# Side-chain swaps in a minibinder against a Rhizobium/Agrobacterium toxin

The target is a toxin from the Rhizobium/Agrobacterium group.

Target sequence: MNFWKKCIANMSGEAKGYKLAPRARRDLAEIWRYTFETWSLAQADAYYGDIISTVQAIASGRKRGKPIDQIHQGYLTCSCGSHWIVYRQRGAQVVIIRILHQRMNLSRHL

Starting binder: SPQEEDLAELIEVLAALKKEAAVMTYDDQNFYNMARRVSAVIRGAQELEDNAESESLRVRSRALKGEAKSLMDYLFREFVKAEANQ

Folding the sequences together gives this model.
């Protein structure tokens, strides 16, 4: 049994308390590729893991983002590395809207 | 030679990855598993190109790197297309 297959399956389990919106899924894939192209595969995998861990912490209530209602009502941001994780609470579920580099202007990209 | 053996192995690996990419479902698990494996070929081909003992090996390593990058572009196009249907 491939260890990575088992590890990935465990991470994709049910009842995570969060969901990546389609654009956030795309953002994450682009971040992974950029990190691989700029530094290394190991760093790309590590940073992907850091982002997912932060998302999980948000969903579990271990981390709480800062409201950005002045930009978009109901959205919050939480930092991970060089990125903002932009999300909102939808009932019992956290929805990850975007994952944007901190150099980006949030009002122009939300 | 060791470099020729490494190149031959990467060529075989990339051929297998191309076949898998053509038939897989583009969910997150399959996409990232595949992207990581293609990236390893890109890096292996880059290493061979940078340290090539001969011009023939360097040219072929560069060509292999190009083929692997094209497969990576294909993976992303399919992943985005699969997301558009959500």
């Amino acid at each position: 049994m491939n260890f990575w297959k088992k590890c990935i399956a465990n991470m994709s389990g049910e009842a995570k308390g969060y969901k990546l919106a389609p654009r956030a899924r795309r953002d994450l894939a682009e971040i992974w590729r950029y990190t691989f192209e700029t530094w290394s595969l190991a760093q790309a995998d590590a940073y992907y893991g850091d982002i997912i861990s932060t998302v999980q912490a948000i969903a579990s209530g271990r981390k709480r983002g800062k409201p950005i209602d002045q930009i978009h009502q109901g959205y919050l941001t939480c930092s991970c590395g060089s990125h903002w994780i932009v999300y909102r609470q939808r009932g019992a579920q956290v929805v990850i809207i975007r994952i944007l580099h901190q150099r980006m202007n949030l009002s122009r990209h939300l | 030679s060791p470099q020729e053996e490494d190149l031959a192995e990467l060529i075989e690996v990339l051929a297998a990855l191309k076949k898998e990419a053509a038939v897989m479902t583009y969910d997150d698990q399959n996409f990232y598993n595949m992207a990581r494996r293609v990236s390893a070929v890109i890096r292996g081909a880059q290493e061979l190109e940078d340290n090539a003992e001969s011009e023939s090996l360097r040219v072929r390593s560069r060509a292999l790197k190009g083929e692997a990058k094209s497969l990576m572009d294909y993976l992303f196009r399919e992943f985005v297309k699969a997301e558009a249907n959500q």

All structures here are computed, so every effect on binding is a prediction rather than a measurement.

## M72A

Problem: Binder M72, on helix 3, only grazes target R33. Can alanine replace it?

Solution: The variant is predicted to bind far more weakly than the starting design, our initial reference. It has no reliable placement, and so faint an original contact does not explain the loss.

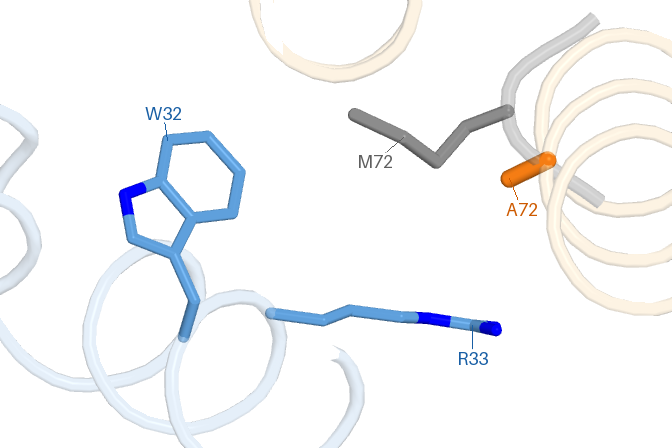
M72A near target W32 and R33, with the old side chain gray, the new one orange and target residues blue. Each close-up shows one of several predicted models, with close polar atoms joined by dashes; only those that persist from model to model count as bonds in the text.

## F79E

Problem: F79, on binder helix 3, rests against target R25 and A29. What does glutamate do here?

Solution: The modelled interaction gets much weaker, and the binding geometry is uncertain. Glutamate could pair with arginine, but probably cannot replace the ring's nonpolar packing.

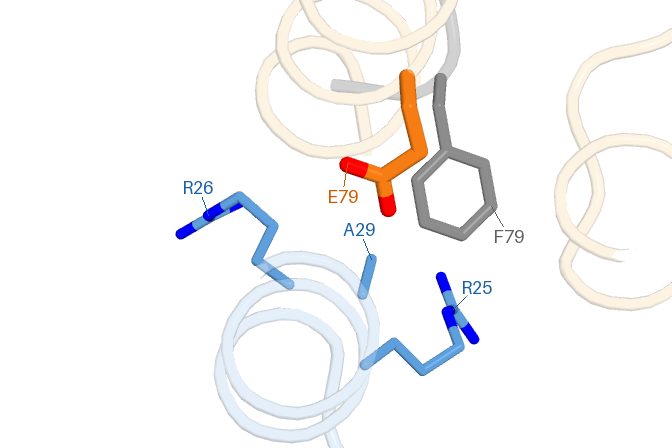
F79E beside target R25, R26 and A29.

## D73Q

Problem: Binder D73, on helix 3, forms a salt bridge with target R33. Can neutral glutamine stand in?

Solution: This swap is expected to reduce affinity sharply. No dependable complex emerges, perhaps because glutamine can hydrogen-bond but cannot balance arginine's charge.

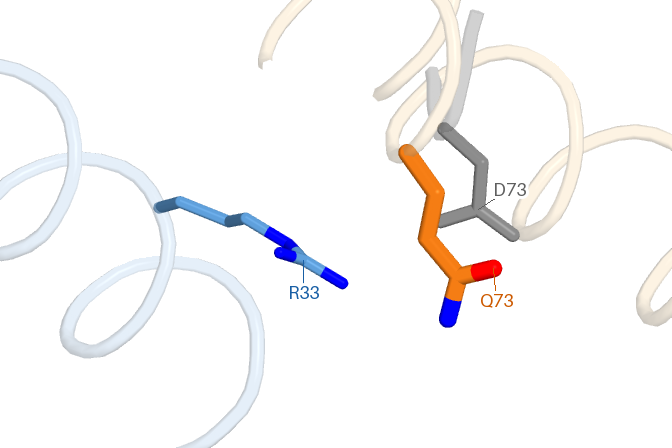
D73Q with target R33.

## F79M

Problem: How does methionine compare with binder F79 against target R25 and A29?

Solution: The variant is predicted to bind far worse, with no settled position on the target. Methionine is hydrophobic too, so the flat, rigid shape of phenylalanine probably matters.

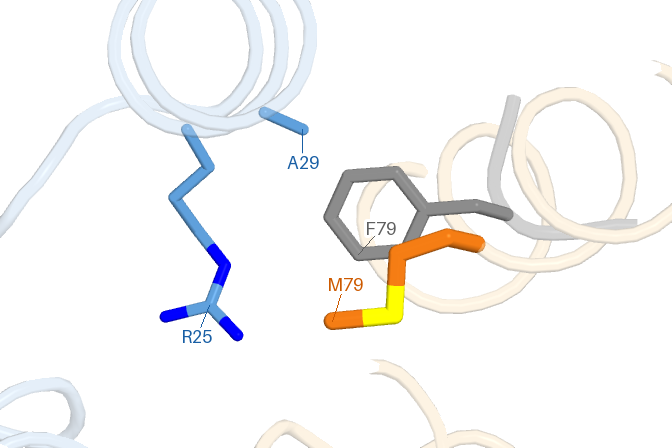
F79M next to target R25 and A29.

## S39D

Problem: S39, on binder helix 2, touches target F36. What happens with aspartate?

Solution: Predicted binding is much weaker, and the new contacts are unclear. Burying a negative charge beside an aromatic ring likely strips away water with little in return.

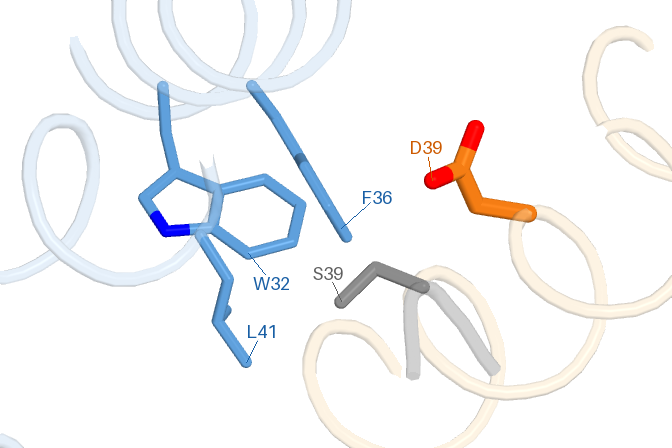
S39D among target W32, F36 and L41.

## D73Y

Problem: Binder D73 pairs with target R33 by charge. What if it becomes tyrosine?

Solution: The modelled interaction weakens greatly, leaving no trustworthy arrangement. Aromatic rings can stack on arginine, but this site appears to prefer a compact acid.

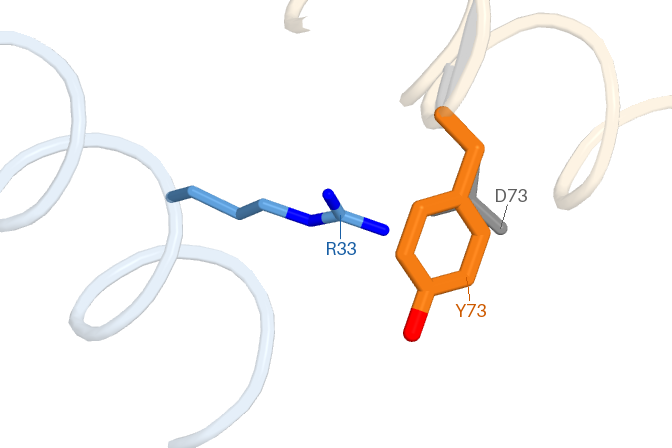
D73Y overlaid on the reference pose, with target R33.

## R36V

Problem: R36, on binder helix 2, lies against target W32, L41 and D45. Does valine suit this spot?

Solution: It is expected to reduce affinity substantially. The binder cannot be placed with confidence, but valine is probably too short to span these neighbors, and it offers no charge to target D45.

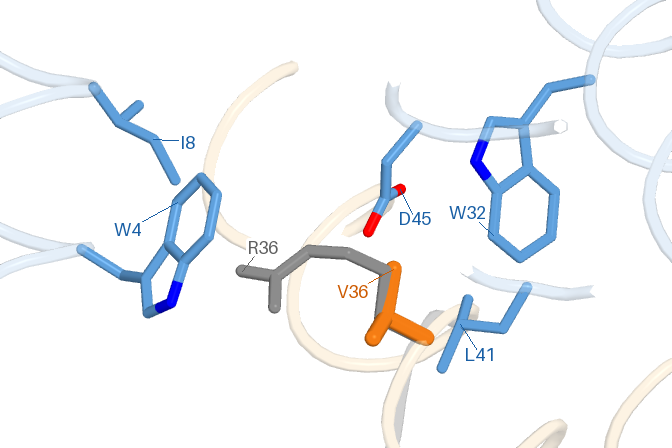
R36V laid onto the reference pose, with target W4, I8, W32, L41 and D45.

## E83W

Problem: Binder E83, on helix 3, packs against target R25 and R26 and forms salt bridges with them. How does tryptophan fare?

Solution: This variant is predicted to bind much more weakly, and its docking is unresolved. Lost charge pairing is a possible cause, as is a ring too bulky for the site.

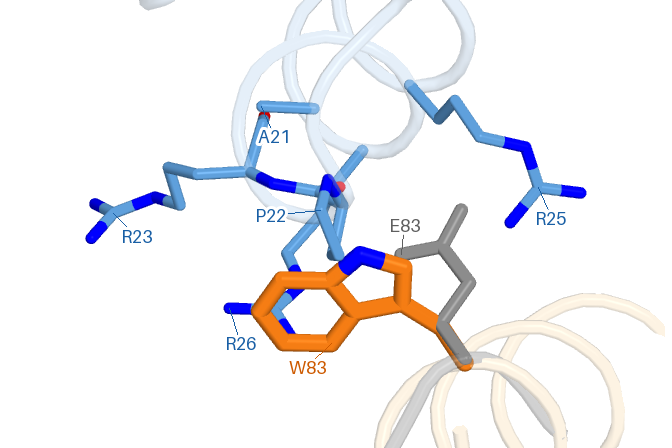
E83W superimposed on the reference pose, near target P22, R25 and R26.

## V80Y

Problem: V80, on binder helix 3, leans on target R26. What does tyrosine change?

Solution: The variant is predicted to bind more tightly. Y80 keeps that packing and adds a hydrogen bond to target E30, so its longer reach and polar tip plausibly help. V80Y is carried forward in the new reference.

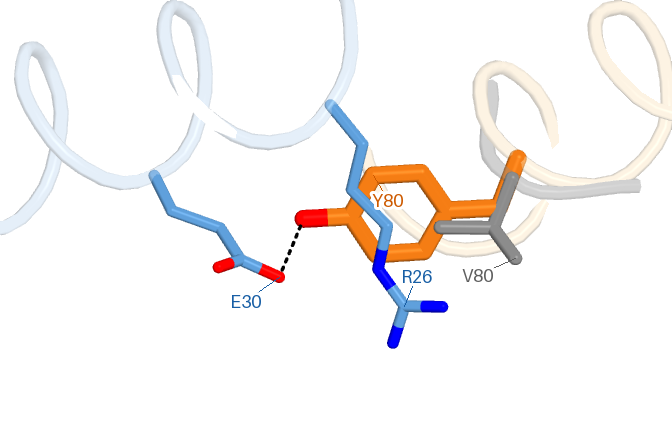
V80Y with target R26 and E30.

## Y32W

Problem: Binder Y32, on helix 2, nestles among target W4, A29, W32 and Y48, and hydrogen-bonds to the A29 backbone. Can tryptophan fill this role?

Solution: The modelled interaction gets far weaker. The new ring still meets target A29, W32 and Y48 and reaches F3, C7 and M11, but gives up W4 and the hydrogen bond.

Elsewhere, binder N33, Y80 and E83 gain packing on target W4, E30 and R26, respectively, while binder F31, F79 and E83 lose it on target A29, R25 and P22. The larger ring seems to shift the interface, and the added contacts apparently cannot repay the lost bond and fit.

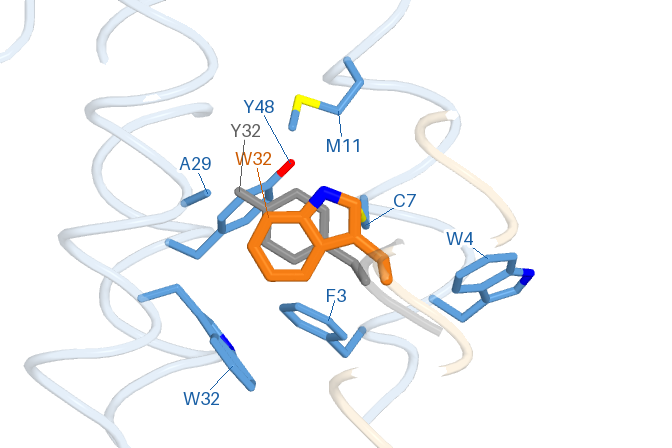
Binder Y32W amid target F3, W4, C7, M11, A29, W32 and Y48.

## D73Q alongside Y80

Problem: With Y80 in the binder, can glutamine replace D73 and its salt bridge to target R33?

Solution: Again, the variant is predicted to bind much worse. Q73 scarcely brushes the arginine, although binder E83 gains packing on target R26. This supports the idea that the charge pair matters.

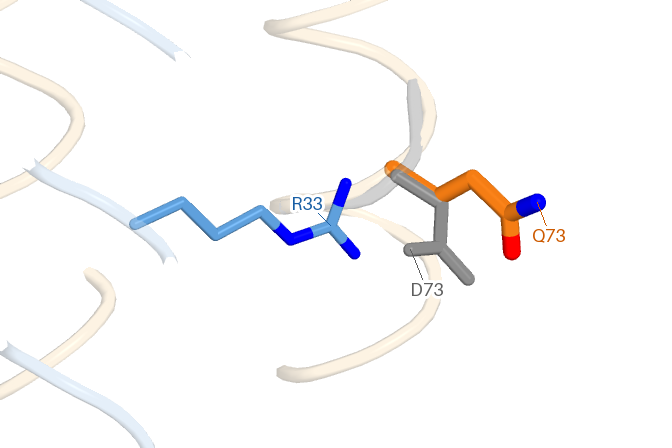
D73Q beside target R33.

## D28L

Problem: D28, on binder helix 2, touches target I8 and forms a salt bridge with target R25. What does leucine bring?

Solution: A large reduction in affinity is expected, and no clear binding mode appears. Leucine might suit the neighboring isoleucine, but losing the salt bridge probably outweighs that.

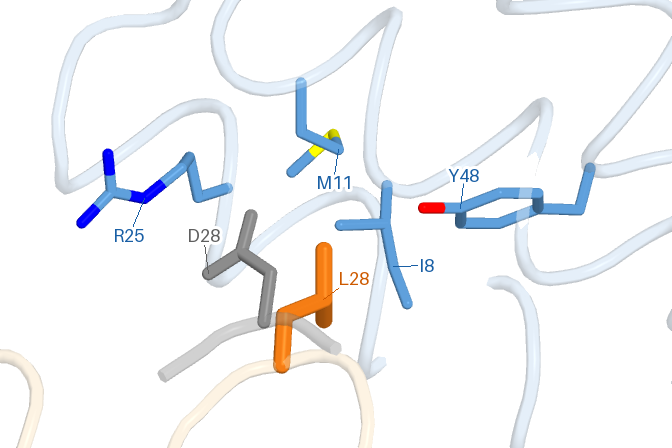
D28L near target I8, M11, R25 and Y48.

## Y32K

Problem: Binder Y32 sits among target W4, W32 and Y48 while bonding to the backbone of target A29. Will lysine serve?

Solution: The variant is predicted to bind far more weakly. Its contacts are uncertain, but a flexible, charged chain is likely a poor substitute for tyrosine's ring and precisely held hydroxyl.

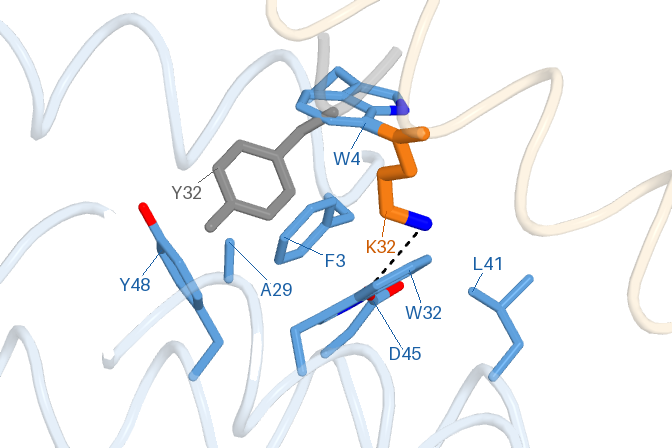
Binder Y32K with target residues including W4, A29, W32 and Y48.

## F76H

Problem: F76, on binder helix 3, covers target A29 and R33. Is a histidine ring equivalent?

Solution: The modelled interaction becomes much weaker, without a well-defined complex. Smaller and more polar, histidine probably packs less well on alanine and the arginine stem.

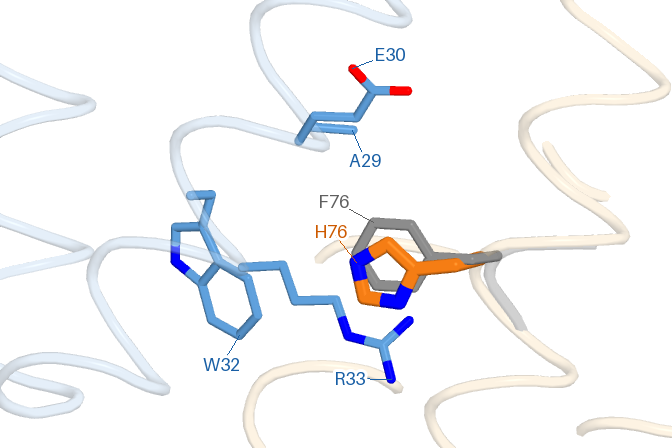
F76H overlaid on the reference pose, with target A29, E30, W32 and R33.

## K81A

Problem: Binder K81, on helix 3, makes no lasting contact with the target. Does trimming it to alanine matter?

Solution: Predicted affinity is essentially unchanged. A81 also stays out of the interface, which likely explains the tolerance. The reference keeps K81.

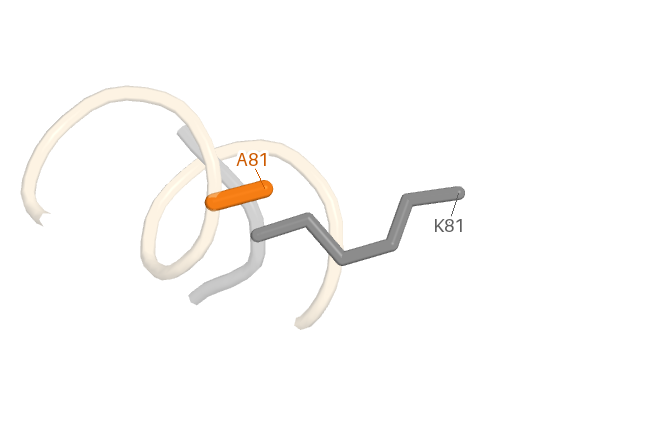
K81A, with no target residue near enough to draw.

## R36L

Problem: In the current reference, binder R36 contacts target W4 and L41 and forms a salt bridge with target D45. How does leucine compare?

Solution: This swap is expected to reduce affinity greatly, and the binder's orientation is in doubt. As with valine, hydrophobic surface alone seems unable to replace arginine's reach and charge.

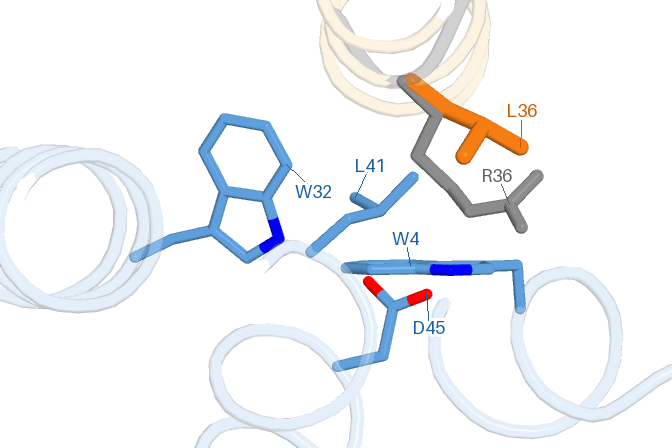
R36L laid onto the reference pose, with target W4, W32, L41 and D45.

## R43E

Problem: R43, on binder helix 2, lies against target F36 and hydrogen-bonds to its backbone. What follows from reversing the charge with glutamate?

Solution: The modelled interaction gets much stronger. E43 still touches target F36, and now also packs against target L41 and hydrogen-bonds to its backbone. Binder S39 gains contact with that leucine too, while binder Y80 loses its bond to target E30.

Arginine's side chain donates hydrogen bonds, whereas glutamate can accept one from a backbone NH, which may seat this part of the helix more snugly. R43E joins V80Y in the reference.

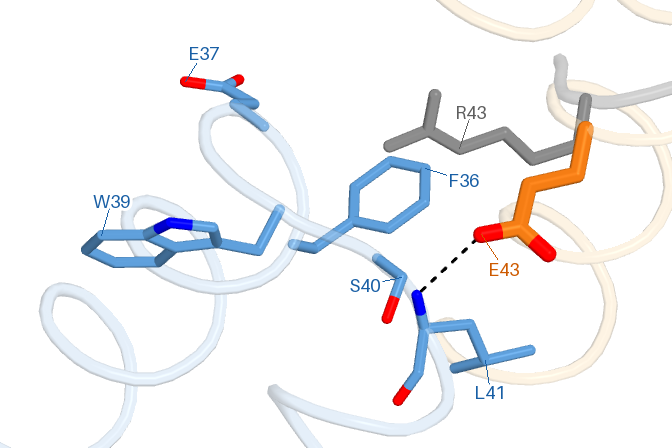
R43E beside target F36, E37, W39, S40 and L41.

## A35Y

Problem: Binder A35, on helix 2, sits against target W32. What does a tyrosine do there?

Solution: The variant is predicted to bind far worse and has no convincing placement. Alanine probably allows a close approach that a large ring obstructs.

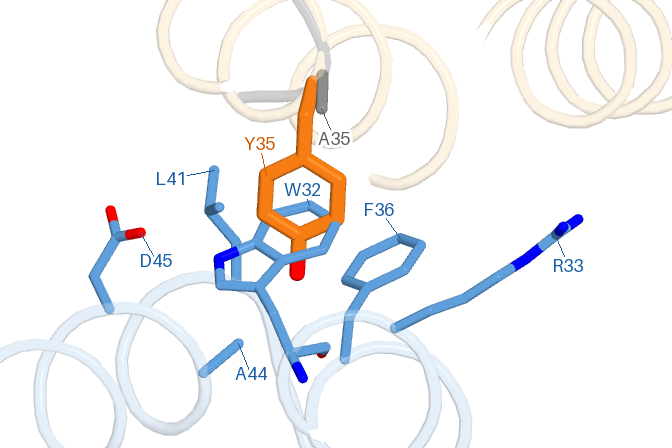
A35Y superimposed on the reference pose, with target residues including W32, F36 and L41.

## E83I

Problem: Binder E83 now touches target P22 and forms a salt bridge with target R26. What if it becomes isoleucine?

Solution: The swap is expected to enhance affinity. I83 packs against target P22, R25 and R26. Binder Q86 gains a hydrogen bond to target R25, while binder F79 loses its packing there.

The salt bridge appears dispensable when a compact hydrophobic group fits against the proline and arginine stems, suggesting that tryptophan's trouble is size or shape. E83I is carried forward.

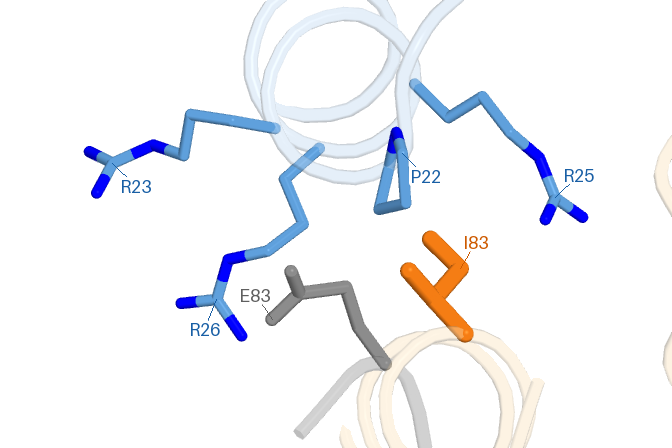
E83I with target P22, R23, R25 and R26.

## R43E, V80Y and E83I together

The best design in the series combines these swaps. It is predicted to bind far better than the start, and its interface is modelled with confidence.

Final binder: SPQEEDLAELIEVLAALKKEAAVMTYDDQNFYNMARRVSAVIEGAQELEDNAESESLRVRSRALKGEAKSLMDYLFREFYKAIANQ

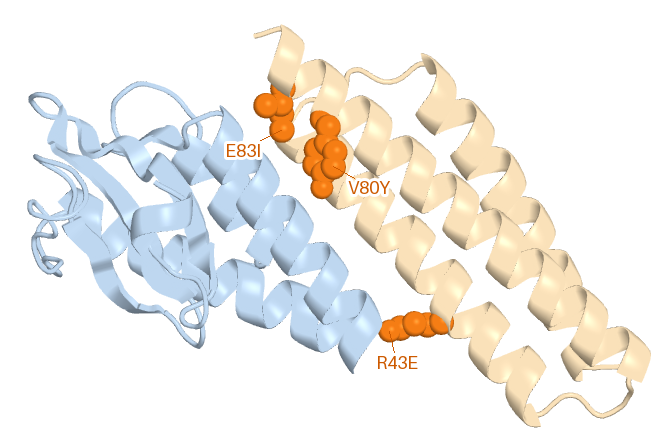
The final complex, with the target pale blue, the binder pale orange and the side chains changed by R43E, V80Y and E83I as orange spheres.

## What this target wants from a binder

On binder helix 2, the predictions favor tyrosine at 32, which fits the target's aromatic cluster and bonds to the backbone of target A29. They favor small, uncharged residues at 35 and 39, facing target W32 and F36, and glutamate at 43 to meet the backbone of target L41.

On binder helix 3, they favor keeping methionine at 72, which contacts target W32 in the final model, and phenylalanines at 76 and 79 over target A29. Tyrosine at 80 and isoleucine at 83 suit the surface around target R26.

The models also favor preserving the salt bridges from binder D28, R36 and D73 to target R25, D45 and R33, respectively. The changes they argue against are neutralizing those charges, replacing the binder's rings at 32, 76 or 79, shortening M72 to alanine, putting an acid at 39, and crowding 35 or 83 with a large aromatic side chain.